Biochemist: The target is the RNA polymerase subunit sigma-70, or possibly one domain of it. Sigma factors guide bacterial RNA polymerase to promoters. The target sequence is: MDKKLLSDYIDACAMVKETEQEIKKLKQKKIKIAEGVVKGSNPEFPYQPRNFHIHGTEFGYADDMNLRRKEKVLEERKKRAEEIKTQTEEWMNSIPLRMQRIVKYKIFEGLSWEETAGRLGRKANGDSLRMEFHNFMKKIK
Biochemist: The binder is an antibody Fv, numbered sequentially along each chain. The starting VH and VL are: VH: QVQLVETGGGLVQPGGSLRLSCEASEIPSDDDTMTWVRQAPGKGLEWVSLIRISGFSLLSDSLKGRFTVSRDNSKNTMNLEMNSLRAGDTAVYYCARGDFFGPLLSNVWGQGTTVTVSS VL: AIQLTQSPSSLSASVGDRVTITCQATHDLSAELNWYQQKPGKAPKLLIYDASNLQTGVPSRFSGSGFGTTFTFTISSLQPEDIATYFCHQQDIVRAIFGPGTKVEIK

Structure prediction before any mutation:
Amino acid sequence: MDKKLLSDYIDACAMVKETEQEIKKLKQKKIKIAEGVVKGSNPEFPYQPRNFHIHGTEFGYADDMNLRRKEKVLEERKKRAEEIKTQTEEWMNSIPLRMQRIVKYKIFEGLSWEETAGRLGRKANGDSLRMEFHNFMKKIK
Amino acid sequence: QVQLVETGGGLVQPGGSLRLSCEASEIPSDDDTMTWVRQAPGKGLEWVSLIRISGFSLLSDSLKGRFTVSRDNSKNTMNLEMNSLRAGDTAVYYCARGDFFGPLLSNVWGQGTTVTVSS
Amino acid sequence: AIQLTQSPSSLSASVGDRVTITCQATHDLSAELNWYQQKPGKAPKLLIYDASNLQTGVPSRFSGSGFGTTFTFTISSLQPEDIATYFCHQQDIVRAIFGPGTKVEIK
Repeated sequence: MDKKLLSDYIDACAMVKETEQEIKKLKQKKIKIAEGVVKGSNPEFPYQPRNFHIHGTEFGYADDMNLRRKEKVLEERKKRAEEIKTQTEEWMNSIPLRMQRIVKYKIFEGLSWEETAGRLGRKANGDSLRMEFHNFMKKIK
Repeated sequence: QVQLVETGGGLVQPGGSLRLSCEASEIPSDDDTMTWVRQAPGKGLEWVSLIRISGFSLLSDSLKGRFTVSRDNSKNTMNLEMNSLRAGDTAVYYCARGDFFGPLLSNVWGQGTTVTVSS
Repeated sequence: AIQLTQSPSSLSASVGDRVTITCQATHDLSAELNWYQQKPGKAPKLLIYDASNLQTGVPSRFSGSGFGTTFTFTISSLQPEDIATYFCHQQDIVRAIFGPGTKVEIK
């Protein structure tokens, strides 16, 4: 139960990131359509300037509604991740301080294992810290 | 020793659908994560999806909308629903088991099931 | 997104030779990189985890090293049973990224 909160937080953050990438792709589609119209004046552009049109390439109504829907979903997912993080902070009070610091640096702040080891102020590579955390997580419920 | 067995592969026409299953021989731990990985003939390994014991899942970006992963913990099975299949989906599909905080892809792999998409 | 490359894409060597394969990442992985062996018709087998740790039951002729963006896999004395394709794999909690593989053959 308790470590499930940390697992849920990690997965909630992964879903936020996935939704952000989906939104980025929709925005890039809109930008590329506008950019493509401008780029249609390639240096080998035909010497018939009046035949070049930039209308008719647009981010459609359905695409715009999908983008708005995804942005709303993103905000809901961010809220959920923050709610789980708050609950996880109470669970952390029940684990050793060293493990709390590992969760703070590695999971909450997103540092590498090496960066996390440096913050703990001990001489160690990230390999030993990762295995220490993994072994701790295997033992608890 | 945990064993994984994939089933459901076969020959299918472009645009068709197929359902793969992966059955595990032992009850999963609370940390269990199952993964689909595919390999096209003569090509490298490609991650397809994962699914947690909790039901949380992710799919490869290129396969979203066509593939769906699910699991039935009471039967120790993971399923991959494949729709709108195309030639590029031809591959051996492996399932693998790992731990949440350990290696995502451990030494526990099935033997694979072959999917062939051709007319 | 993180991308992995491997060099060489294939190699041929004699029994007893030292074989070295390199994996490059587009992003700093720290030590979170694994090496797999795949023999024809078989599922991949984990050999090295977290850059340099030998998986249980794996012969000591296999080794790995590296940190950050560059990783090296070595077979100190190639054996006939080592004919396989070798993949690097980015260790991650939610996603798996594979290198394209290196095919190793005996001359």
Biochemist: What does the site look like?

Structural biologist: It is mostly helical. One target helix offers Leu6, Ser7, Ile10, Ala14 and Met15, with Lys3, Asp11, Glu18, Glu22 and Lys25 adding charge. Beside it lie the target's Lys106, Trp113 and Glu114, then a helix with Gly126, Asp127, Arg130, Phe133, His134 and Met137. Every structure and ranking we discuss is a model's computed prediction; no experiment has tested any of them.

Biochemist: Start in CDR-H3, where VH Ser106 has no steady contact with the target. True or false: serine 106 to aspartate strengthens predicted binding?

Structural biologist: False; predicted binding gets weaker. Asp106 finds no steady target contact either, but the modelled pose shifts. VH Asp31 loses its salt bridge with target Lys3, VH Phe100 leaves Asp11, and VH Phe101 trades Leu6 for Ile107 and Trp113. The new charge may disturb the loop without gaining a partner. The reference is unchanged.

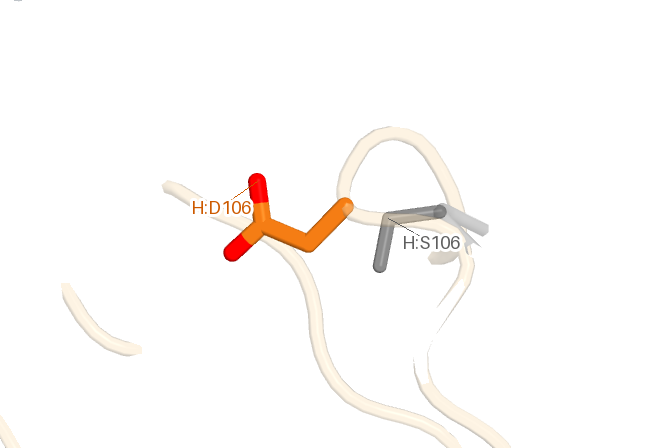
VH serine 106 to aspartate, with the old side chain in gray and the new one in orange; no target residue, which would be blue, is close enough to be drawn. Throughout, dashed lines are the polar contacts of just the one model drawn; some don't hold up in repeat predictions, and the text doesn't count them.

Biochemist: VH Phe100, also in CDR-H3, lies against target Ser7, Ile10 and Asp11. Does phenylalanine 100 to tyrosine improve predicted binding, or is it a liability?

Structural biologist: It's a liability in the predictions. Tyr100 keeps all three neighbours and adds hydrogen bonds to the backbone of Ser7 and to Asp11, so the contact list doesn't explain the loss. One possibility is that burying a polar hydroxyl costs more than those bonds return. Phe100 stays.

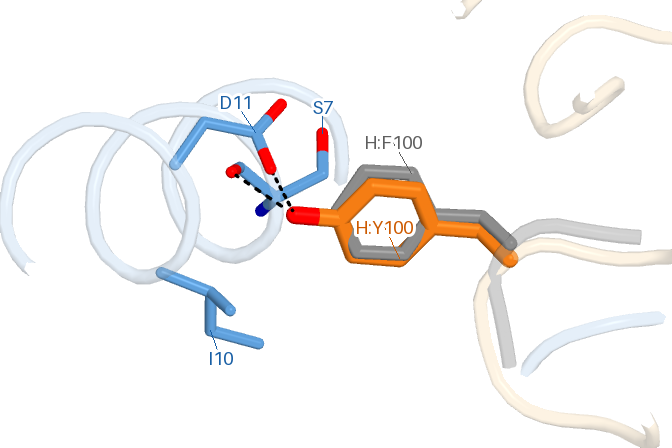
VH phenylalanine 100 to tyrosine, with target Ser7, Ile10 and Asp11.

Biochemist: In CDR-H2, VH Leu58 makes only marginal contact with target Met15 and Glu18. Is the leucine 58 to isoleucine candidate a worse predicted binder than the reference?

Structural biologist: Yes, worse. Ile58 is just as peripheral, now near Ala14 and Glu18. The clearer change is nearby, where VH Asp61 loses its salt bridge with target Lys25. The altered side-chain shape may unsettle that pairing, though the link is uncertain. Leu58 stays.

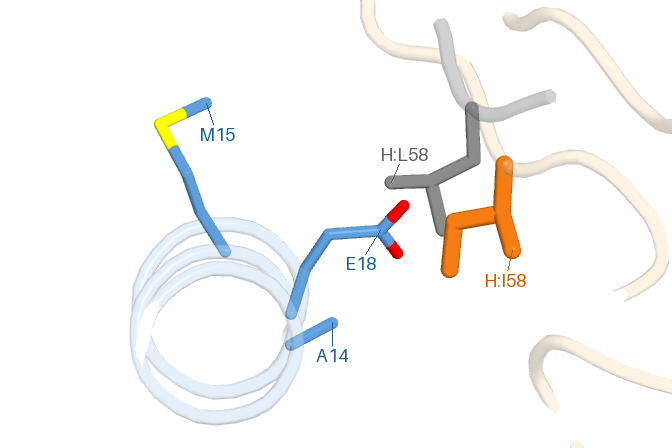
VH leucine 58 to isoleucine, with target Ala14, Met15 and Glu18.

Biochemist: Over to CDR-L2, where VL Asp50 forms a salt bridge with target Arg130. True or false: aspartate 50 to tyrosine strengthens predicted binding?

Structural biologist: True; predicted binding improves. Tyr50 gives up the salt bridge but lies against target Trp113, Gly126 and Asp127, and hydrogen-bonds to Glu114. A broad aromatic ring probably suits this surface better than a small acid, especially with target acids close by. This candidate becomes the reference.

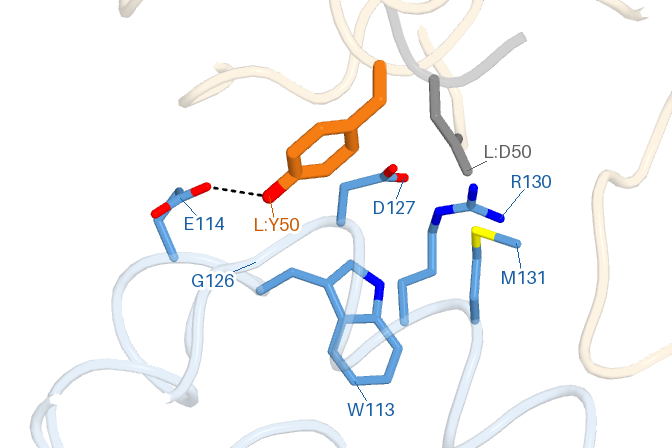
VL aspartate 50 to tyrosine, with target Trp113, Glu114, Gly126, Asp127, Arg130 and Met131.

Biochemist: With Tyr50 in place, look at CDR-L3. VL Gln91 has no steady target contact. Does glutamine 91 to glutamate improve predicted binding, or is it a liability?

Structural biologist: Neither; it's predicted to be neutral. Glu91 makes no steady contact either, so the added charge apparently has little to act on. The reference keeps Gln91.

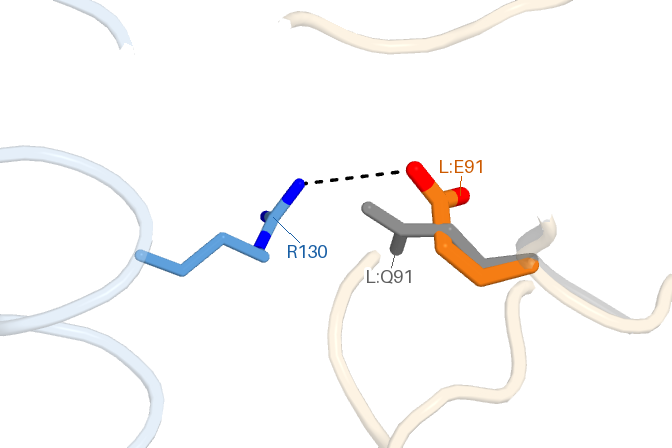
VL glutamine 91 to glutamate, with target Arg130.

Biochemist: VL Val94, in the same loop, touches target Ala14. Is the valine 94 to phenylalanine candidate a worse predicted binder than the reference?

Structural biologist: Yes, worse. Phe94 keeps Ala14 and reaches Ile10, VH Asp31 touches Lys3, and the backbone of VH Phe101 hydrogen-bonds to His134. Against those gains, VL Glu32 loses its contact with Trp113 and VL Tyr50 loses Gly126. The larger ring may crowd the light chain out of its better fit. Val94 stays.

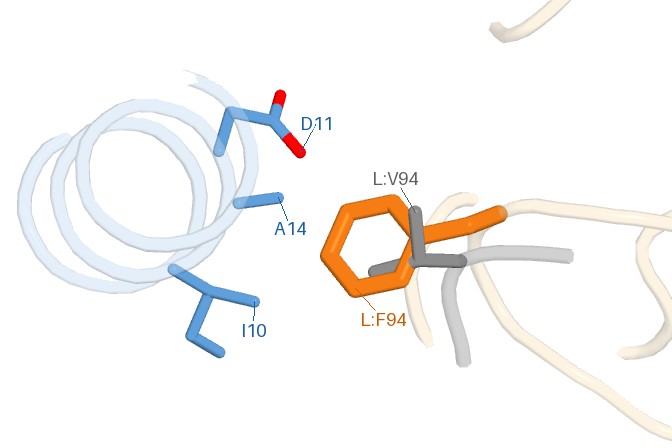
VL valine 94 to phenylalanine, with target Ile10, Asp11 and Ala14.

Biochemist: In CDR-L1, VL Glu32 forms a salt bridge with target Lys106, hydrogen-bonds to the backbone of Trp113 and touches that residue's side of the site. True or false: glutamate 32 to tryptophan strengthens predicted binding?

Structural biologist: False; predicted binding gets much weaker. Trp32 still meets Trp113 and adds Arg130, but both polar interactions go. VL Tyr50 also loses Trp113, Gly126 and Asp127. An uncharged, bulky side chain can't replace the acid opposite Lys106, and it may be displacing Tyr50 as well. Glu32 stays.

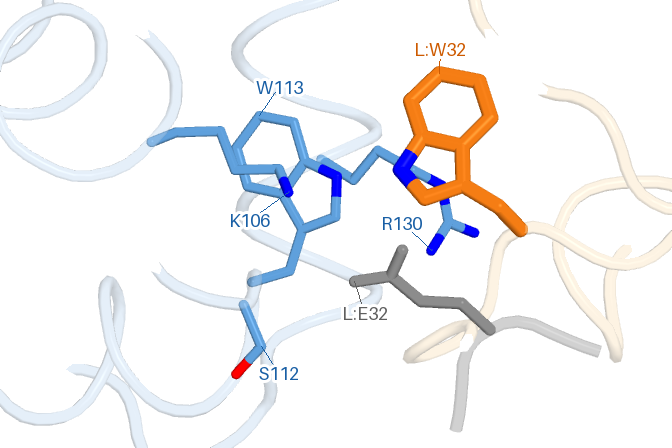
VL glutamate 32 to tryptophan, with target Lys106, Ser112, Trp113 and Arg130.

Biochemist: Back to VH Phe100, against Ser7, Ile10 and Asp11. Does phenylalanine 100 to isoleucine improve predicted binding, or is it a liability?

Structural biologist: It improves predicted binding. Ile100 keeps Ser7 and Ile10 and drops Asp11. Elsewhere, VH Asp99 now touches target His134, while VL Glu32 loses its contact with Trp113. A compact aliphatic side chain may suit the greasy part of this spot without pressing a ring against an acid. The reference now carries VH Ile100 and VL Tyr50.

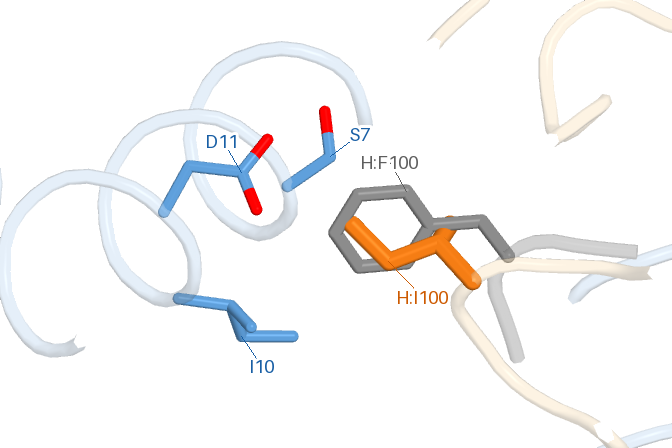
VH phenylalanine 100 to isoleucine, with target Ser7, Ile10 and Asp11.

Biochemist: Next door in CDR-H3, VH Asp99 now touches and hydrogen-bonds to target His134. Is the aspartate 99 to histidine candidate a worse predicted binder than the reference?

Structural biologist: Yes, worse. His99 has no steady target contact. The salt bridge between VH Asp31 and Lys3 is also lost, as is the contact between VH Phe101 and Ile10. Histidine lacks the negative charge that suits a spot near target His134 and Lys138. Asp99 stays.

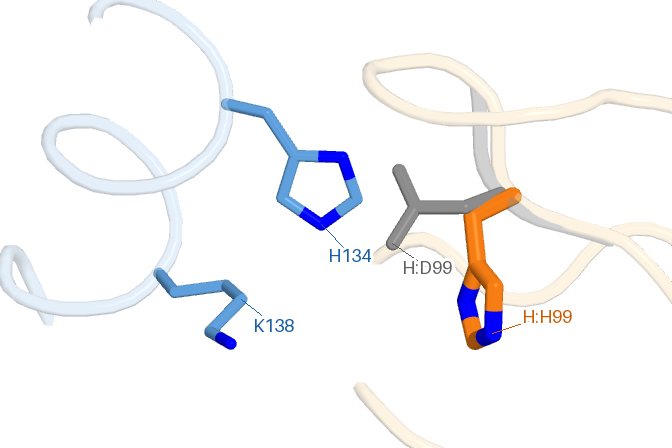
VH aspartate 99 to histidine, with target His134 and Lys138.

Biochemist: Now VL Tyr50 again, with Ile100 present. True or false: tyrosine 50 to aspartate, the original residue, strengthens predicted binding?

Structural biologist: False; predicted binding gets weaker. Asp50 regains the salt bridge with target Arg130, and VL Asn53 touches Asp127. But Tyr50's contacts with Trp113 and Gly126 and its hydrogen bond to Glu114 disappear, and Asp50 sits near the like-charged Asp127. That repulsion may offset the salt bridge. Tyr50 stays.

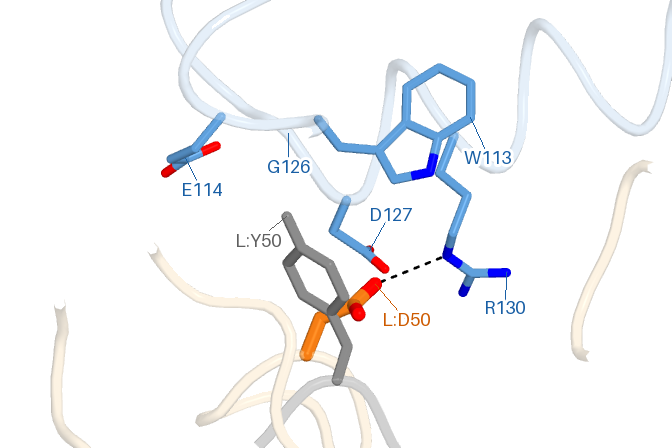
VL tyrosine 50 to aspartate, with target Trp113, Glu114, Gly126, Asp127 and Arg130.

Biochemist: In CDR-H2, VH Phe56 lies against target Asp11 and Met15. Does phenylalanine 56 to asparagine improve predicted binding, or is it a liability?

Structural biologist: It's a serious liability in the predictions. The model doesn't place this candidate reliably, so Asn56's contacts can't be interpreted. A likely factor is the loss of a large hydrophobic ring beside Met15, which a small polar side chain can't replace. Phe56 stays.

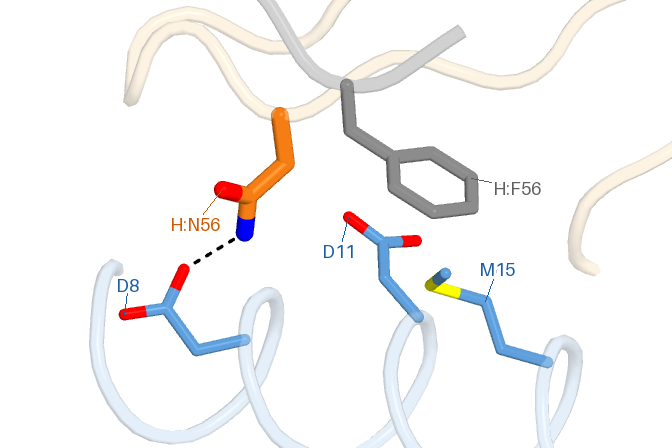
VH phenylalanine 56 to asparagine, with target Asp8, Asp11 and Met15.

Biochemist: VH Ile100 touches Ser7 and Ile10. Is the isoleucine 100 to valine candidate a worse predicted binder than the reference?

Structural biologist: No, they're predicted to be comparable. Val100 keeps Ser7 but loses Ile10, while VH Asp31 gains contact with Lys3. Valine is also compact and aliphatic, which may be why so little changes. The reference keeps Ile100.

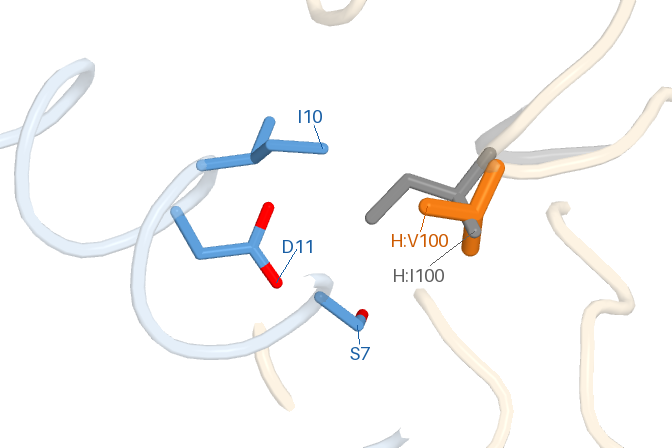
VH isoleucine 100 to valine, with target Ser7, Ile10 and Asp11.

Biochemist: VL Tyr50 meets Trp113, Gly126 and Asp127 and hydrogen-bonds to Glu114. True or false: tyrosine 50 to tryptophan strengthens predicted binding?

Structural biologist: False; predicted binding is essentially unchanged. Trp50 keeps the three neighbours and adds Arg130, but loses the hydrogen bond. The salt bridge between VL Glu32 and Lys106 goes too. The larger aromatic surface may roughly balance those losses. Tyr50 stays.

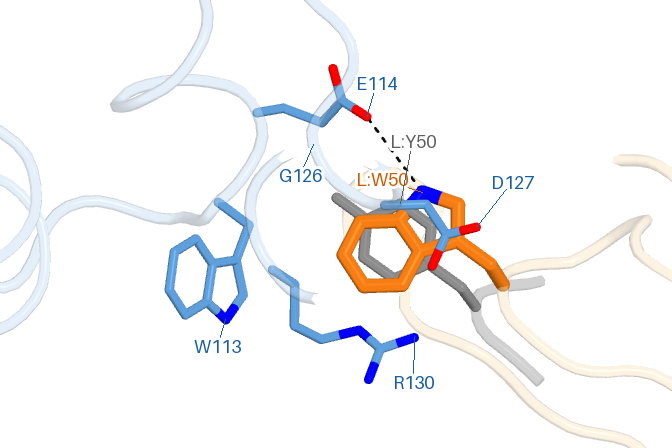
VL tyrosine 50 to tryptophan, with target Trp113, Glu114, Gly126, Asp127 and Arg130.

Biochemist: VH Gly102, in CDR-H3, only grazes target His134. Does glycine 102 to asparagine improve predicted binding, or is it a liability?

Structural biologist: It's a severe liability in the predictions. Asn102 itself gains only a marginal contact with Arg130. New contacts appear elsewhere, including a salt bridge from VH Asp30 to Lys3, yet VH Asp99 loses His134 and VH Ile100 loses Ile10. Adding a side chain where glycine had none may push the loop out of place. Gly102 stays.

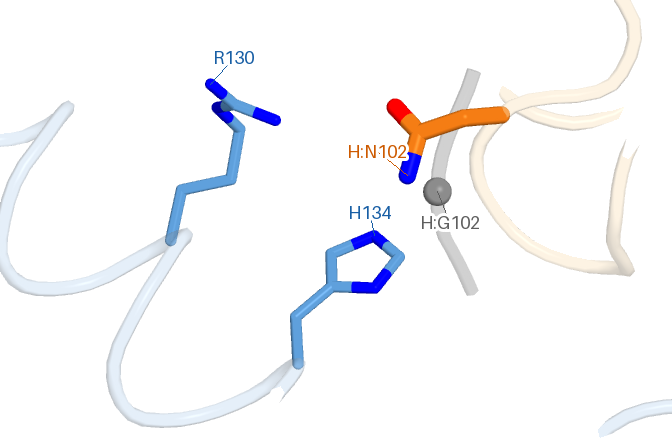
VH glycine 102 to asparagine, with target Arg130 and His134.

Biochemist: One more at VL Tyr50, given the acids Glu114 and Asp127 nearby. Is the tyrosine 50 to lysine candidate a worse predicted binder than the reference?

Structural biologist: Yes, far worse. Lys50 touches only Asp127. The contacts with Trp113 and Gly126 and the hydrogen bond to Glu114 vanish, as do VL Glu32's salt bridge with Lys106 and VL Asn53's hydrogen bond to Asp127. Opposite charge alone apparently can't replace the aromatic ring. Tyr50 stays.

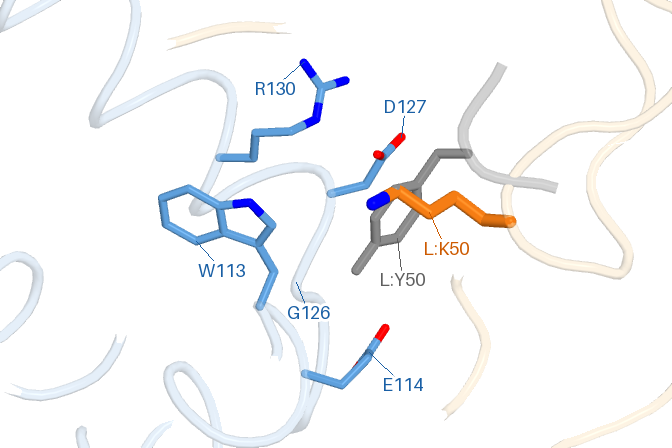
VL tyrosine 50 to lysine, with target Trp113, Glu114, Gly126, Asp127 and Arg130.

Biochemist: And VH Asp99, which touches and hydrogen-bonds to His134. True or false: aspartate 99 to phenylalanine strengthens predicted binding?

Structural biologist: False; predicted binding gets weaker. Phe99 still touches His134 but loses the hydrogen bond. VH Asp30 replaces Asp31 as the salt-bridge partner of Lys3. Contact without the acid's charge and polarity seems insufficient here. Asp99 stays.

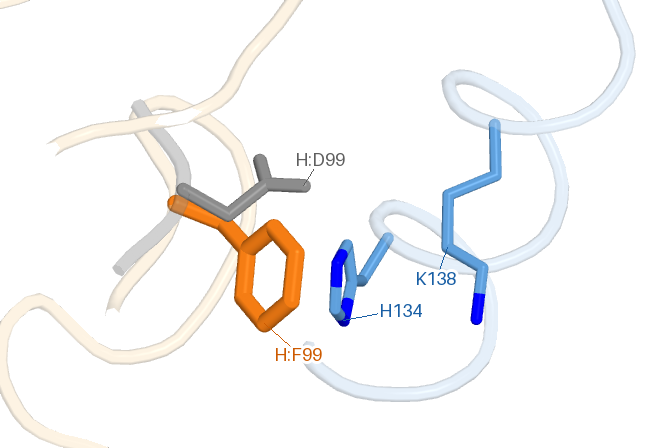
VH aspartate 99 to phenylalanine, with target His134 and Lys138.

Biochemist: So which design finishes as the best?

Structural biologist: The one with two substitutions, VH phenylalanine 100 to isoleucine and VL aspartate 50 to tyrosine. It is predicted to bind far better than the start, though the modelled interface earns only moderate confidence. Its VH and VL are: VH: QVQLVETGGGLVQPGGSLRLSCEASEIPSDDDTMTWVRQAPGKGLEWVSLIRISGFSLLSDSLKGRFTVSRDNSKNTMNLEMNSLRAGDTAVYYCARGDIFGPLLSNVWGQGTTVTVSS VL: AIQLTQSPSSLSASVGDRVTITCQATHDLSAELNWYQQKPGKAPKLLIYYASNLQTGVPSRFSGSGFGTTFTFTISSLQPEDIATYFCHQQDIVRAIFGPGTKVEIK

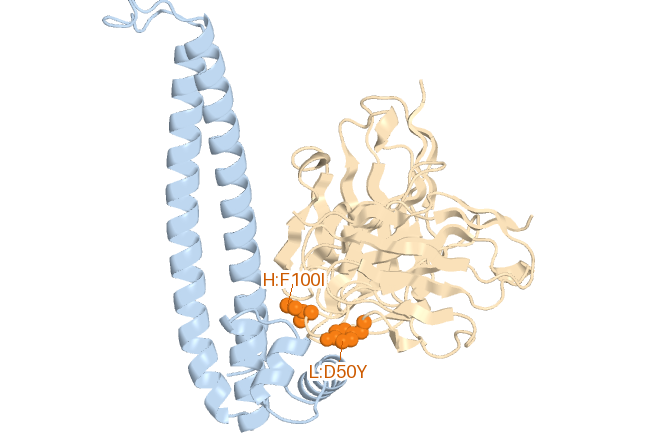
The whole final complex, with the target in pale blue, the binder in pale orange, and the side chains that differ from the start as orange spheres.

Biochemist: What does this target want from a binder?

Structural biologist: The predictions favor an aromatic side chain at VL 50, facing target Trp113, Gly126 and Asp127. Tyrosine and tryptophan rank alike there, while aspartate and lysine fall behind. At VH 100, against Ser7 and Ile10, they favor a compact aliphatic: isoleucine or valine over phenylalanine, with tyrosine ranking below phenylalanine.

Acids suit two places: VH Asp99 near His134, where histidine and phenylalanine both do worse, and VL Glu32 opposite Lys106, where only tryptophan was tried. VH Phe56 appears to need its hydrophobic bulk beside Met15, though that rests on one poorly placed variant. VH Phe101, among Leu6, Ile10, Phe133 and Met137, looks central in the model but was never varied.

As for what to avoid, the predictions disfavor a side chain at VH Gly102, extra bulk at VL Val94, and aspartate at VH Ser106, which touches nothing yet coincides with a shifted pose. New contacts aren't enough by themselves: several candidates gain some and still rank worse.